# Redesigning a minibinder against C1QL

The target is C1QL from Autobranchia: MFSKRLLMDENYYSLNNKIDNLTNRVEALEKENALLKHAPVAFLAELTKDVTLQNQIITFDSVKLNIGNAYFNVHGNFIAPVGGVYQFSVTACAQSNHYIVLELLVNARVVGKVLAGDTGYNECSSNSFLLQLSTGDDVYVQHKTVGDYLLAQPAAGLPTFAGVLLNVI

The starting minibinder is: MSEEELEEALREVYRNGNLKLLTGFQRSEFRYRAQKKALGDGSEEEKEEAKRALERFEDLLRRAAEGEESEEFKKEIKEFLEKLFQ

Predicted complex (target, then binder):
């Protein structure tokens, strides 16, 4: 019996088992890496016109950032391109001696509110919201204050709507 | 999206009594068209009708998202859409 050949055959199977194990580990790591490297999704939009109608869906018309093209400025909504955890920010502004309430909605359900208002000064206020969304969920902002309006004055800063995907789930 | 594409989607909702058949983009298109009419140059009656339609649409969507699916709820959806189609 050829001892070198037998030893080479045993080393061949041992090396092939190691290759198979390493291949499986590389494949698993590549899948995990792909989940961590998900395509970025983020937007920032500003409002350039006052909003006066109660229950009006606010069209933040001036898009400053729209990575992933998931914010639609004509409609004023964000549509989640992938399921995951998102952070949203909403800034409301009210004229002096008035207040404004905005609501953040997901699929027509209220998930958060922002109140702005001050005596003697125009005032803007912001809230942030962490939301778990499914693919296709729509997120938008409504004006809810009766008889008052959302102030869009460039010199005081503009109302904003922003969001970012934190994690794919 | 065209008006014909939105109408076809709404007719499918009507046949099933199921607002969950609408995609996010289809919901957004309806809201946009209704809000544009509510803020537009039509008569006060036309603007008020558009406002009511938008409010009703949002109410029905919220209830569907919360899991409402009774036969009575499906009838509400169909009645809403019948008025829109006329």
């Amino acid at each position: 019996m050829f001892s070198k050949r037998l030893l080479m055959d045993e080393n061949y199977y041992s090396l092939n088992n190691k290759i198979d194990n390493l291949t499986n580990r590389v494949e698993a790591l590549e899948k995990e890496n792909a989940l961590l490297k998900h395509a970025p999704v983020a937007f920032l939009a500003e409002l350039t016109k006052d909003v006066t109608l109660q229950n009006q869906i606010i069209t933040f018309d001036s898009v400053k950032l729209n990575i992933g093209n998931a914010y639609f400025n004509v409609h004023g909504n964000f549509i989640a391109p992938v399921g995951g955890v998102y952070q949203f920010s909403v800034t409301a502004c009210a004229q002096s001696n008035h207040y404004i309430v905005l609501e953040l909605l997901v699929n027509a359900r209220v998930v958060g509110k922002v109140l702005a208002g001050d005596t003697g000064y125009n005032e803007c206020s912001s809230n942030s919201f962490l939301l778990q969304l499914s693919t296709g969920d729509d997120v938008y902002v409504q004006h809810k204050t009766v008889g008052d309006y959302l102030l869009a004055q460039p010199a005081a800063g503009l109302p904003t709507f922003a969001g970012v995907l934190l994690n794919v789930i | 999206m065209s008006e014909e594409e939105l109408e076809e989607a709404l007719r499918e909702v009507y046949r099933n009594g199921n607002l969950k058949l609408l995609t996010g983009f289809q919901r957004s298109e309806f809201r946009y068209r209704a809000q544009k009419k509510a803020l537009g140059d039509g008569s006060e009656e036309e603007k008020e009708e558009a406002k009511r339609a938008l409010e009703r649409f949002e109410d029905l969507l919220r209830r569907a998202a919360e899991g409402e699916e009774s036969e009575e709820f499906k009838k509400e959806i169909k009645e809403f859409l019948e008025k829109l189609f006329q």

All structures and outcomes here are computed predictions, and none has been confirmed by experiment.

## Round 1: What does K to R at position 51 do?

Prediction: The binder is expected to bind more weakly, so the starting design stays. Its K51, on helix 3, rests against target L53. Arginine keeps the charge, but its broader tip may fit less well there. The model cannot place the variant reliably, so new contacts are unknown.

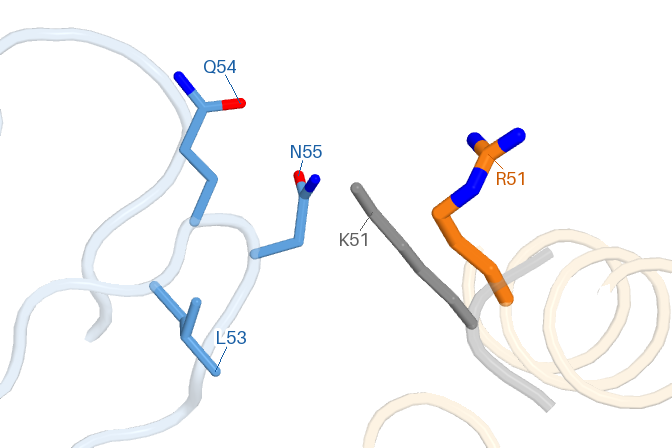
K to R at position 51 near target L53 and N55, with the old side chain gray, the new one orange and target residues blue. Each close-up shows one of several predicted models, with close polar atoms joined by dashes; the discussion ignores those that don't recur across predictions.

## Round 2: What about R to P at position 31, Q to H at 35, L to E at 39 and A to G at 65?

Prediction: Together these are expected to hurt badly, and all are dropped. Binder R31 forms a salt bridge with target D138, while binder Q35 hydrogen-bonds to the backbone of target I57. Proline removes the charge and could kink helix 2, but no substitution can be blamed individually.

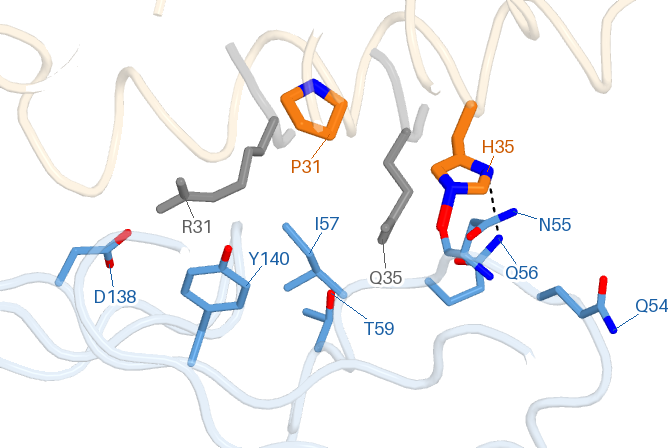
Substitutions at 31 and 35 near target Q56, I57 and D138.

## Round 3: How does L fare in place of R at position 27?

Prediction: This variant is far less likely to bind, by the model, and is discarded. R27, on the binder's helix 2, reaches three target partners: a salt bridge to D138 and hydrogen bonds to N107 and the G136 backbone. Leucine's hydrocarbon side chain can supply none of these.

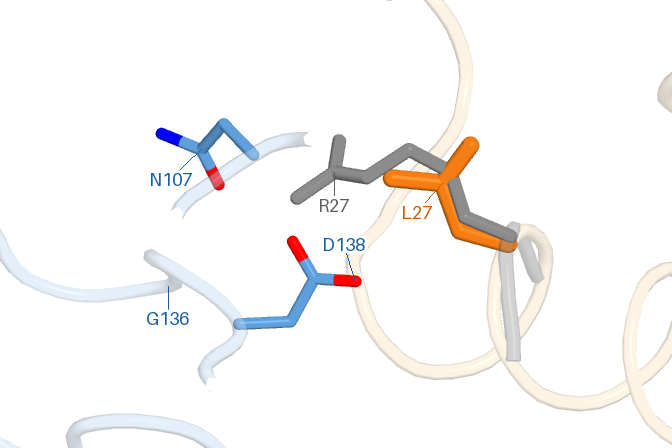
R to L at position 27 near target N107, G136 and D138.

## Round 4: What follows from R to H at position 31 and E to D at 55?

Prediction: Much weaker binding is expected, and neither is kept. Binder E55 only grazes target N55, whereas binder R31 lies against target I57 and Y140 while pairing with D138. That makes the shorter, mostly neutral histidine the likelier culprit, though this round cannot separate the two.

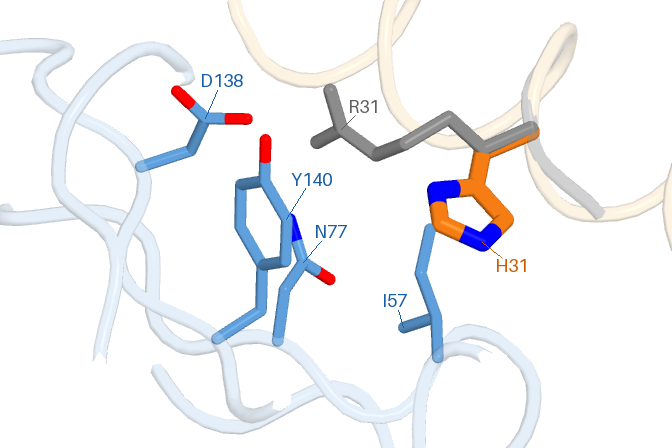
R to H at position 31 near target I57, D138 and Y140.

## Round 5: What happens with A to R at position 65?

Prediction: The result is expected to be a far weaker binder, so alanine stays. Binder A65, on helix 3, sits against target R109. An arginine here could bring two positive charges together, although the model offers no trustworthy arrangement to check this against.

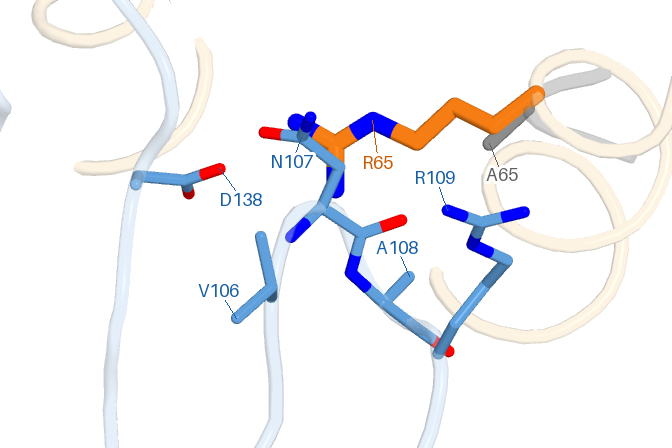
A to R at position 65 near target N107 and R109.

## Round 6: How about Y to R at position 32, Q to A at 35, E to R at 55 and L to F at 61?

Prediction: The set is expected to hurt greatly and is left behind. It removes the binder's Y32 ring from target V74 and H75, along with the Q35 amide that bonds to target I57. Either loss could matter, while binder positions 55 and 61 have little contact to lose.

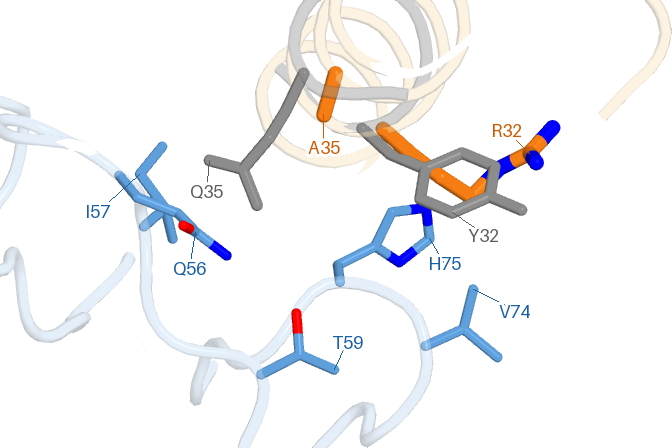
Substitutions at 32 and 35 near target I57, V74 and H75.

## Round 7: What does R to Q at position 31 do?

Prediction: The variant is predicted to bind far more weakly, leaving the starting design in place. This time binder position 31 changes alone. Glutamine can hydrogen-bond but is shorter and uncharged, suggesting that the site needs arginine's charge for target D138, its reach along I57 and Y140, or both.

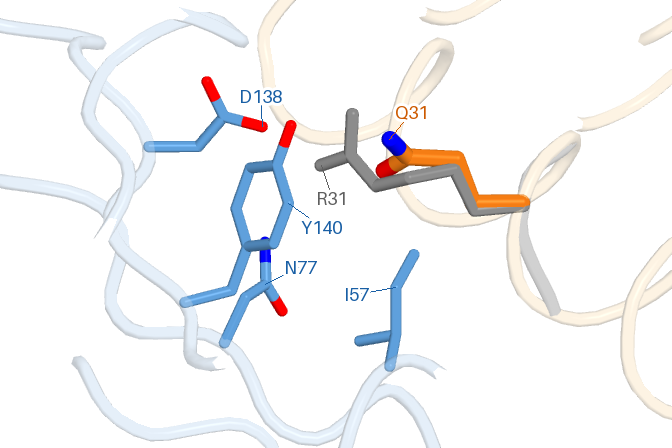
R to Q at position 31 near target I57, D138 and Y140.

## Round 8: What comes of S to L at position 28, Y to N at 32, K to I at 51 and E to S at 55?

Prediction: Binding is far less likely, by the model, and none is retained. The binder's small S28 fits against target H75 and hydrogen-bonds to N77. Leucine may crowd that spot, while asparagine offers target V74 less surface than tyrosine. Their separate effects remain unknown.

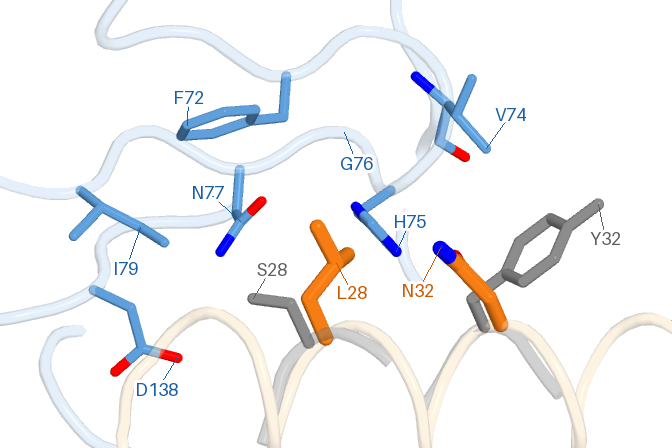
Substitutions at 28 and 32 near target V74, H75 and N77.

## Round 9: What about E to D at position 3 and E to N at 55?

Prediction: The pair is expected to help and becomes the best design so far. Binder position 3, on helix 1, has no lasting target contact, and position 55 just brushes target N55 before and after. Binder S28 even loses its hydrogen bond to target N77. The contacts do not explain the gain.

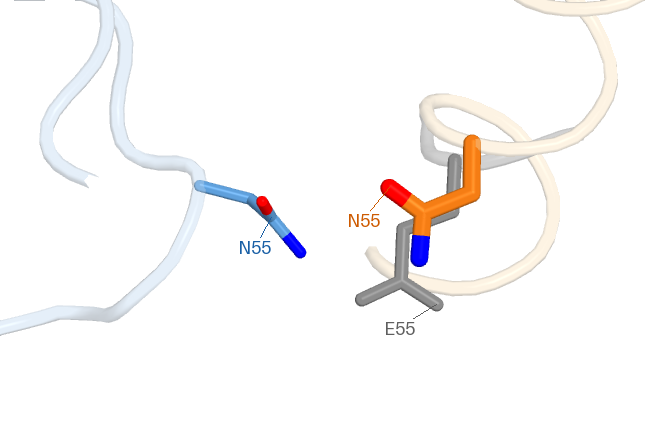
E to N at binder position 55 near target N55.

## Round 10: What happens with A to M at position 65?

Prediction: This design is predicted to bind much more tightly and is carried forward. In the round 9 design, binder A65 hardly reaches target N107, but methionine settles against it. A flexible, uncharged chain plausibly fills the space without the repulsion suspected for arginine. Binder R31 also gains a hydrogen bond to target Y140, while binder R27 loses its bond to target G136.

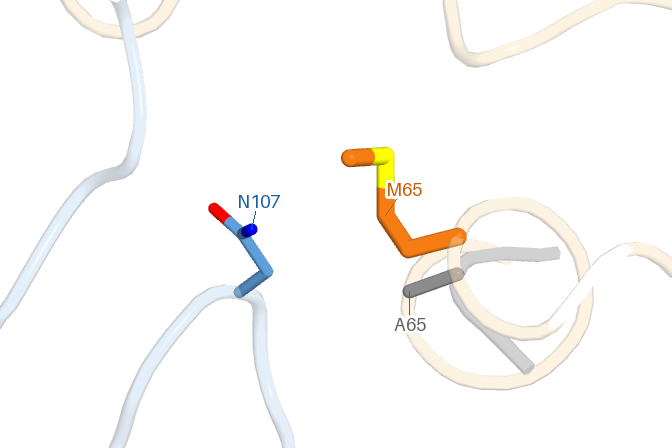
A to M at position 65 near target N107.

## Round 11: How about R to L at position 27, S to Y at 28, L to F at 54 and N to Q at 55?

Prediction: A much weaker binder is expected, so the round 10 design stands. Leucine again removes the binder's R27 links to target N107 and D138, a substitution already costly alone. Tyrosine at 28 may also crowd target H75. Binder positions 54 and 55 have little or no contact beforehand.

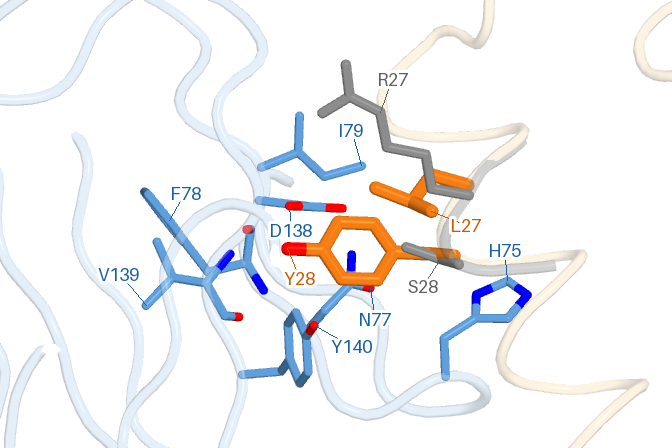
Substitutions at 27 and 28 near target H75, N77 and D138.

## Round 12: What follows from N to D at position 18, N to E at 55, L to F at 61 and E to N at 69?

Prediction: Tighter binding is expected, and this becomes the best design so far. Binder L61 leans on target A108, whereas phenylalanine lies against N107. Binder R27 regains its bond to target G136, though binder R31 loses its bond to target Y140. Position 55 returns to glutamate, still marginal, and loop positions 18 and 69 make no sustained contact. The ring may contribute, but it is never tested alone.

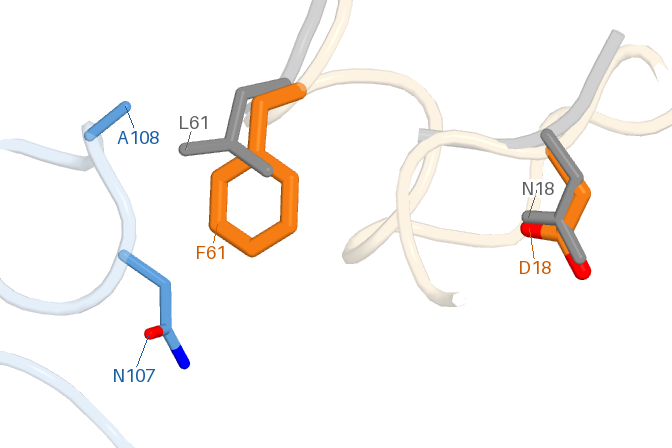
Substitutions at 18 and 61, with target N107 and A108.

## Round 13: What about R to L at position 31 and E to K at 55?

Prediction: These are expected to hurt severely, and both are dropped. Leucine might suit the greasy target I57, but it cannot replace the salt bridge from binder R31 to target D138. The charge reversal at binder position 55 could also play a part.

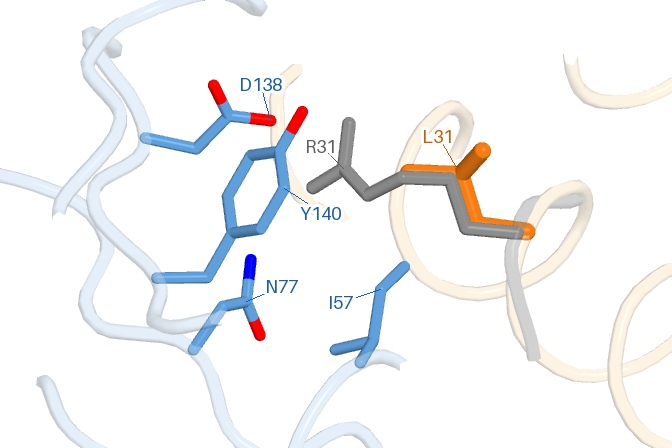
R to L at position 31 near target I57, D138 and Y140.

## Round 14: How does Y fare in place of R at position 27?

Prediction: The model makes binding far less likely, so arginine stays. Unlike leucine, tyrosine can donate a hydrogen bond, yet neither is positively charged. Target D138, N107 and G136 seem to want arginine's combination of charge and several donors.

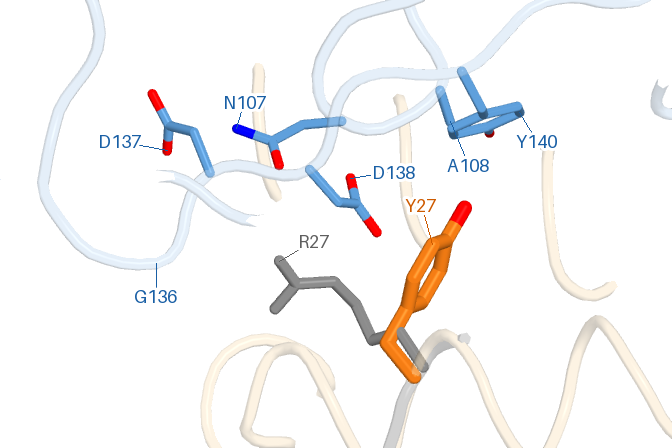
R to Y at position 27 near target N107, G136 and D138.

## Round 15: What comes of Q to E at position 35 and R to Q at 62?

Prediction: The pair is predicted to bind much more weakly and is set aside. Glutamate resembles binder Q35 in shape but cannot donate a hydrogen bond to the target's I57 backbone. Shortening binder R62 may also reduce contact with target A108 and R109. Either could be responsible.

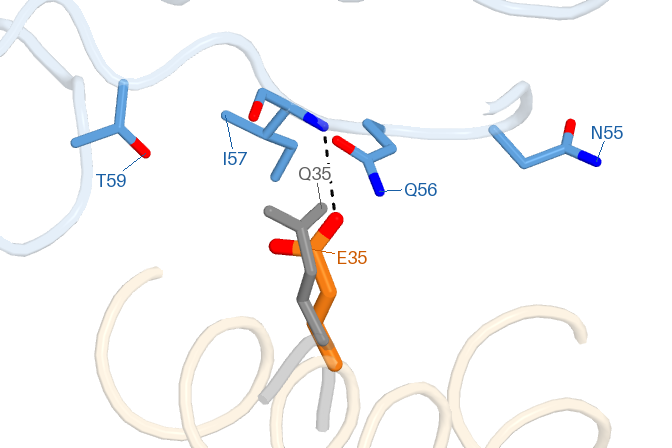
Q to E at position 35 near target Q56 and I57.

## Round 16: What happens with S to H at position 28 and Q to N at 35?

Prediction: This is expected to be a far weaker binder, and neither substitution is kept. Histidine may be too bulky beside target H75 and N77. Asparagine keeps the amide but, one carbon shorter, may fall short of target I57. The two effects cannot be separated.

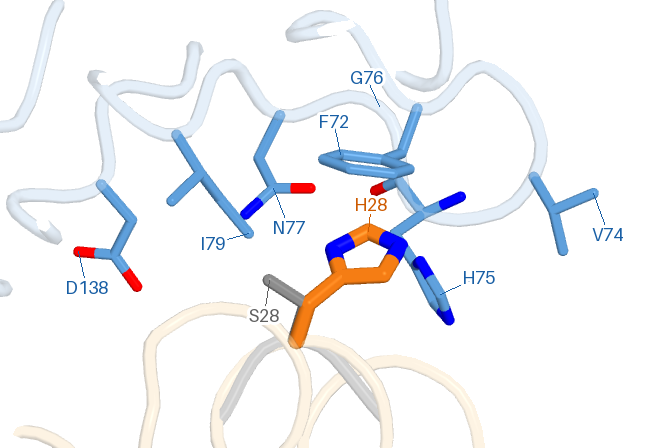
S to H at position 28 near target H75 and N77.

## What this target wants from a binder

The best design overall comes from round 12 and is predicted to bind much more tightly than the start. It carries D3, D18, F61, M65 and N69.

Its sequence is: MSDEELEEALREVYRNGDLKLLTGFQRSEFRYRAQKKALGDGSEEEKEEAKRALERFEDLFRRAMEGENSEEFKKEIKEFLEKLFQ

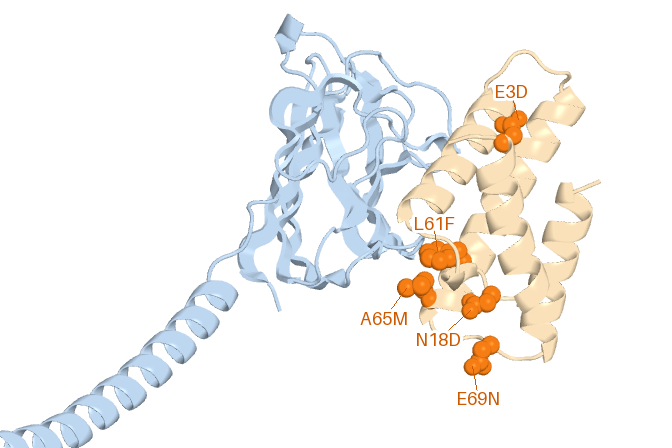
The final complex, with the target pale blue, the binder pale orange and side chains that differ from the start as orange spheres.

The predictions favor keeping arginine at binder positions 27 and 31, where both pair with target D138. Every variant replacing either fares far worse. Helix 2 also appears to want a small polar residue at 28, an aromatic ring at 32 against target V74 and H75, and glutamine at 35 for target I57, though these change only alongside other substitutions. Binder F25 and E29 also contact target H75 but are untested.

On helix 3, the predictions favor an uncharged, flexible methionine at 65 against target N107, with more tentative support for phenylalanine at 61. They argue against arginine at 51 or 65 and, less firmly, against bulk at 28.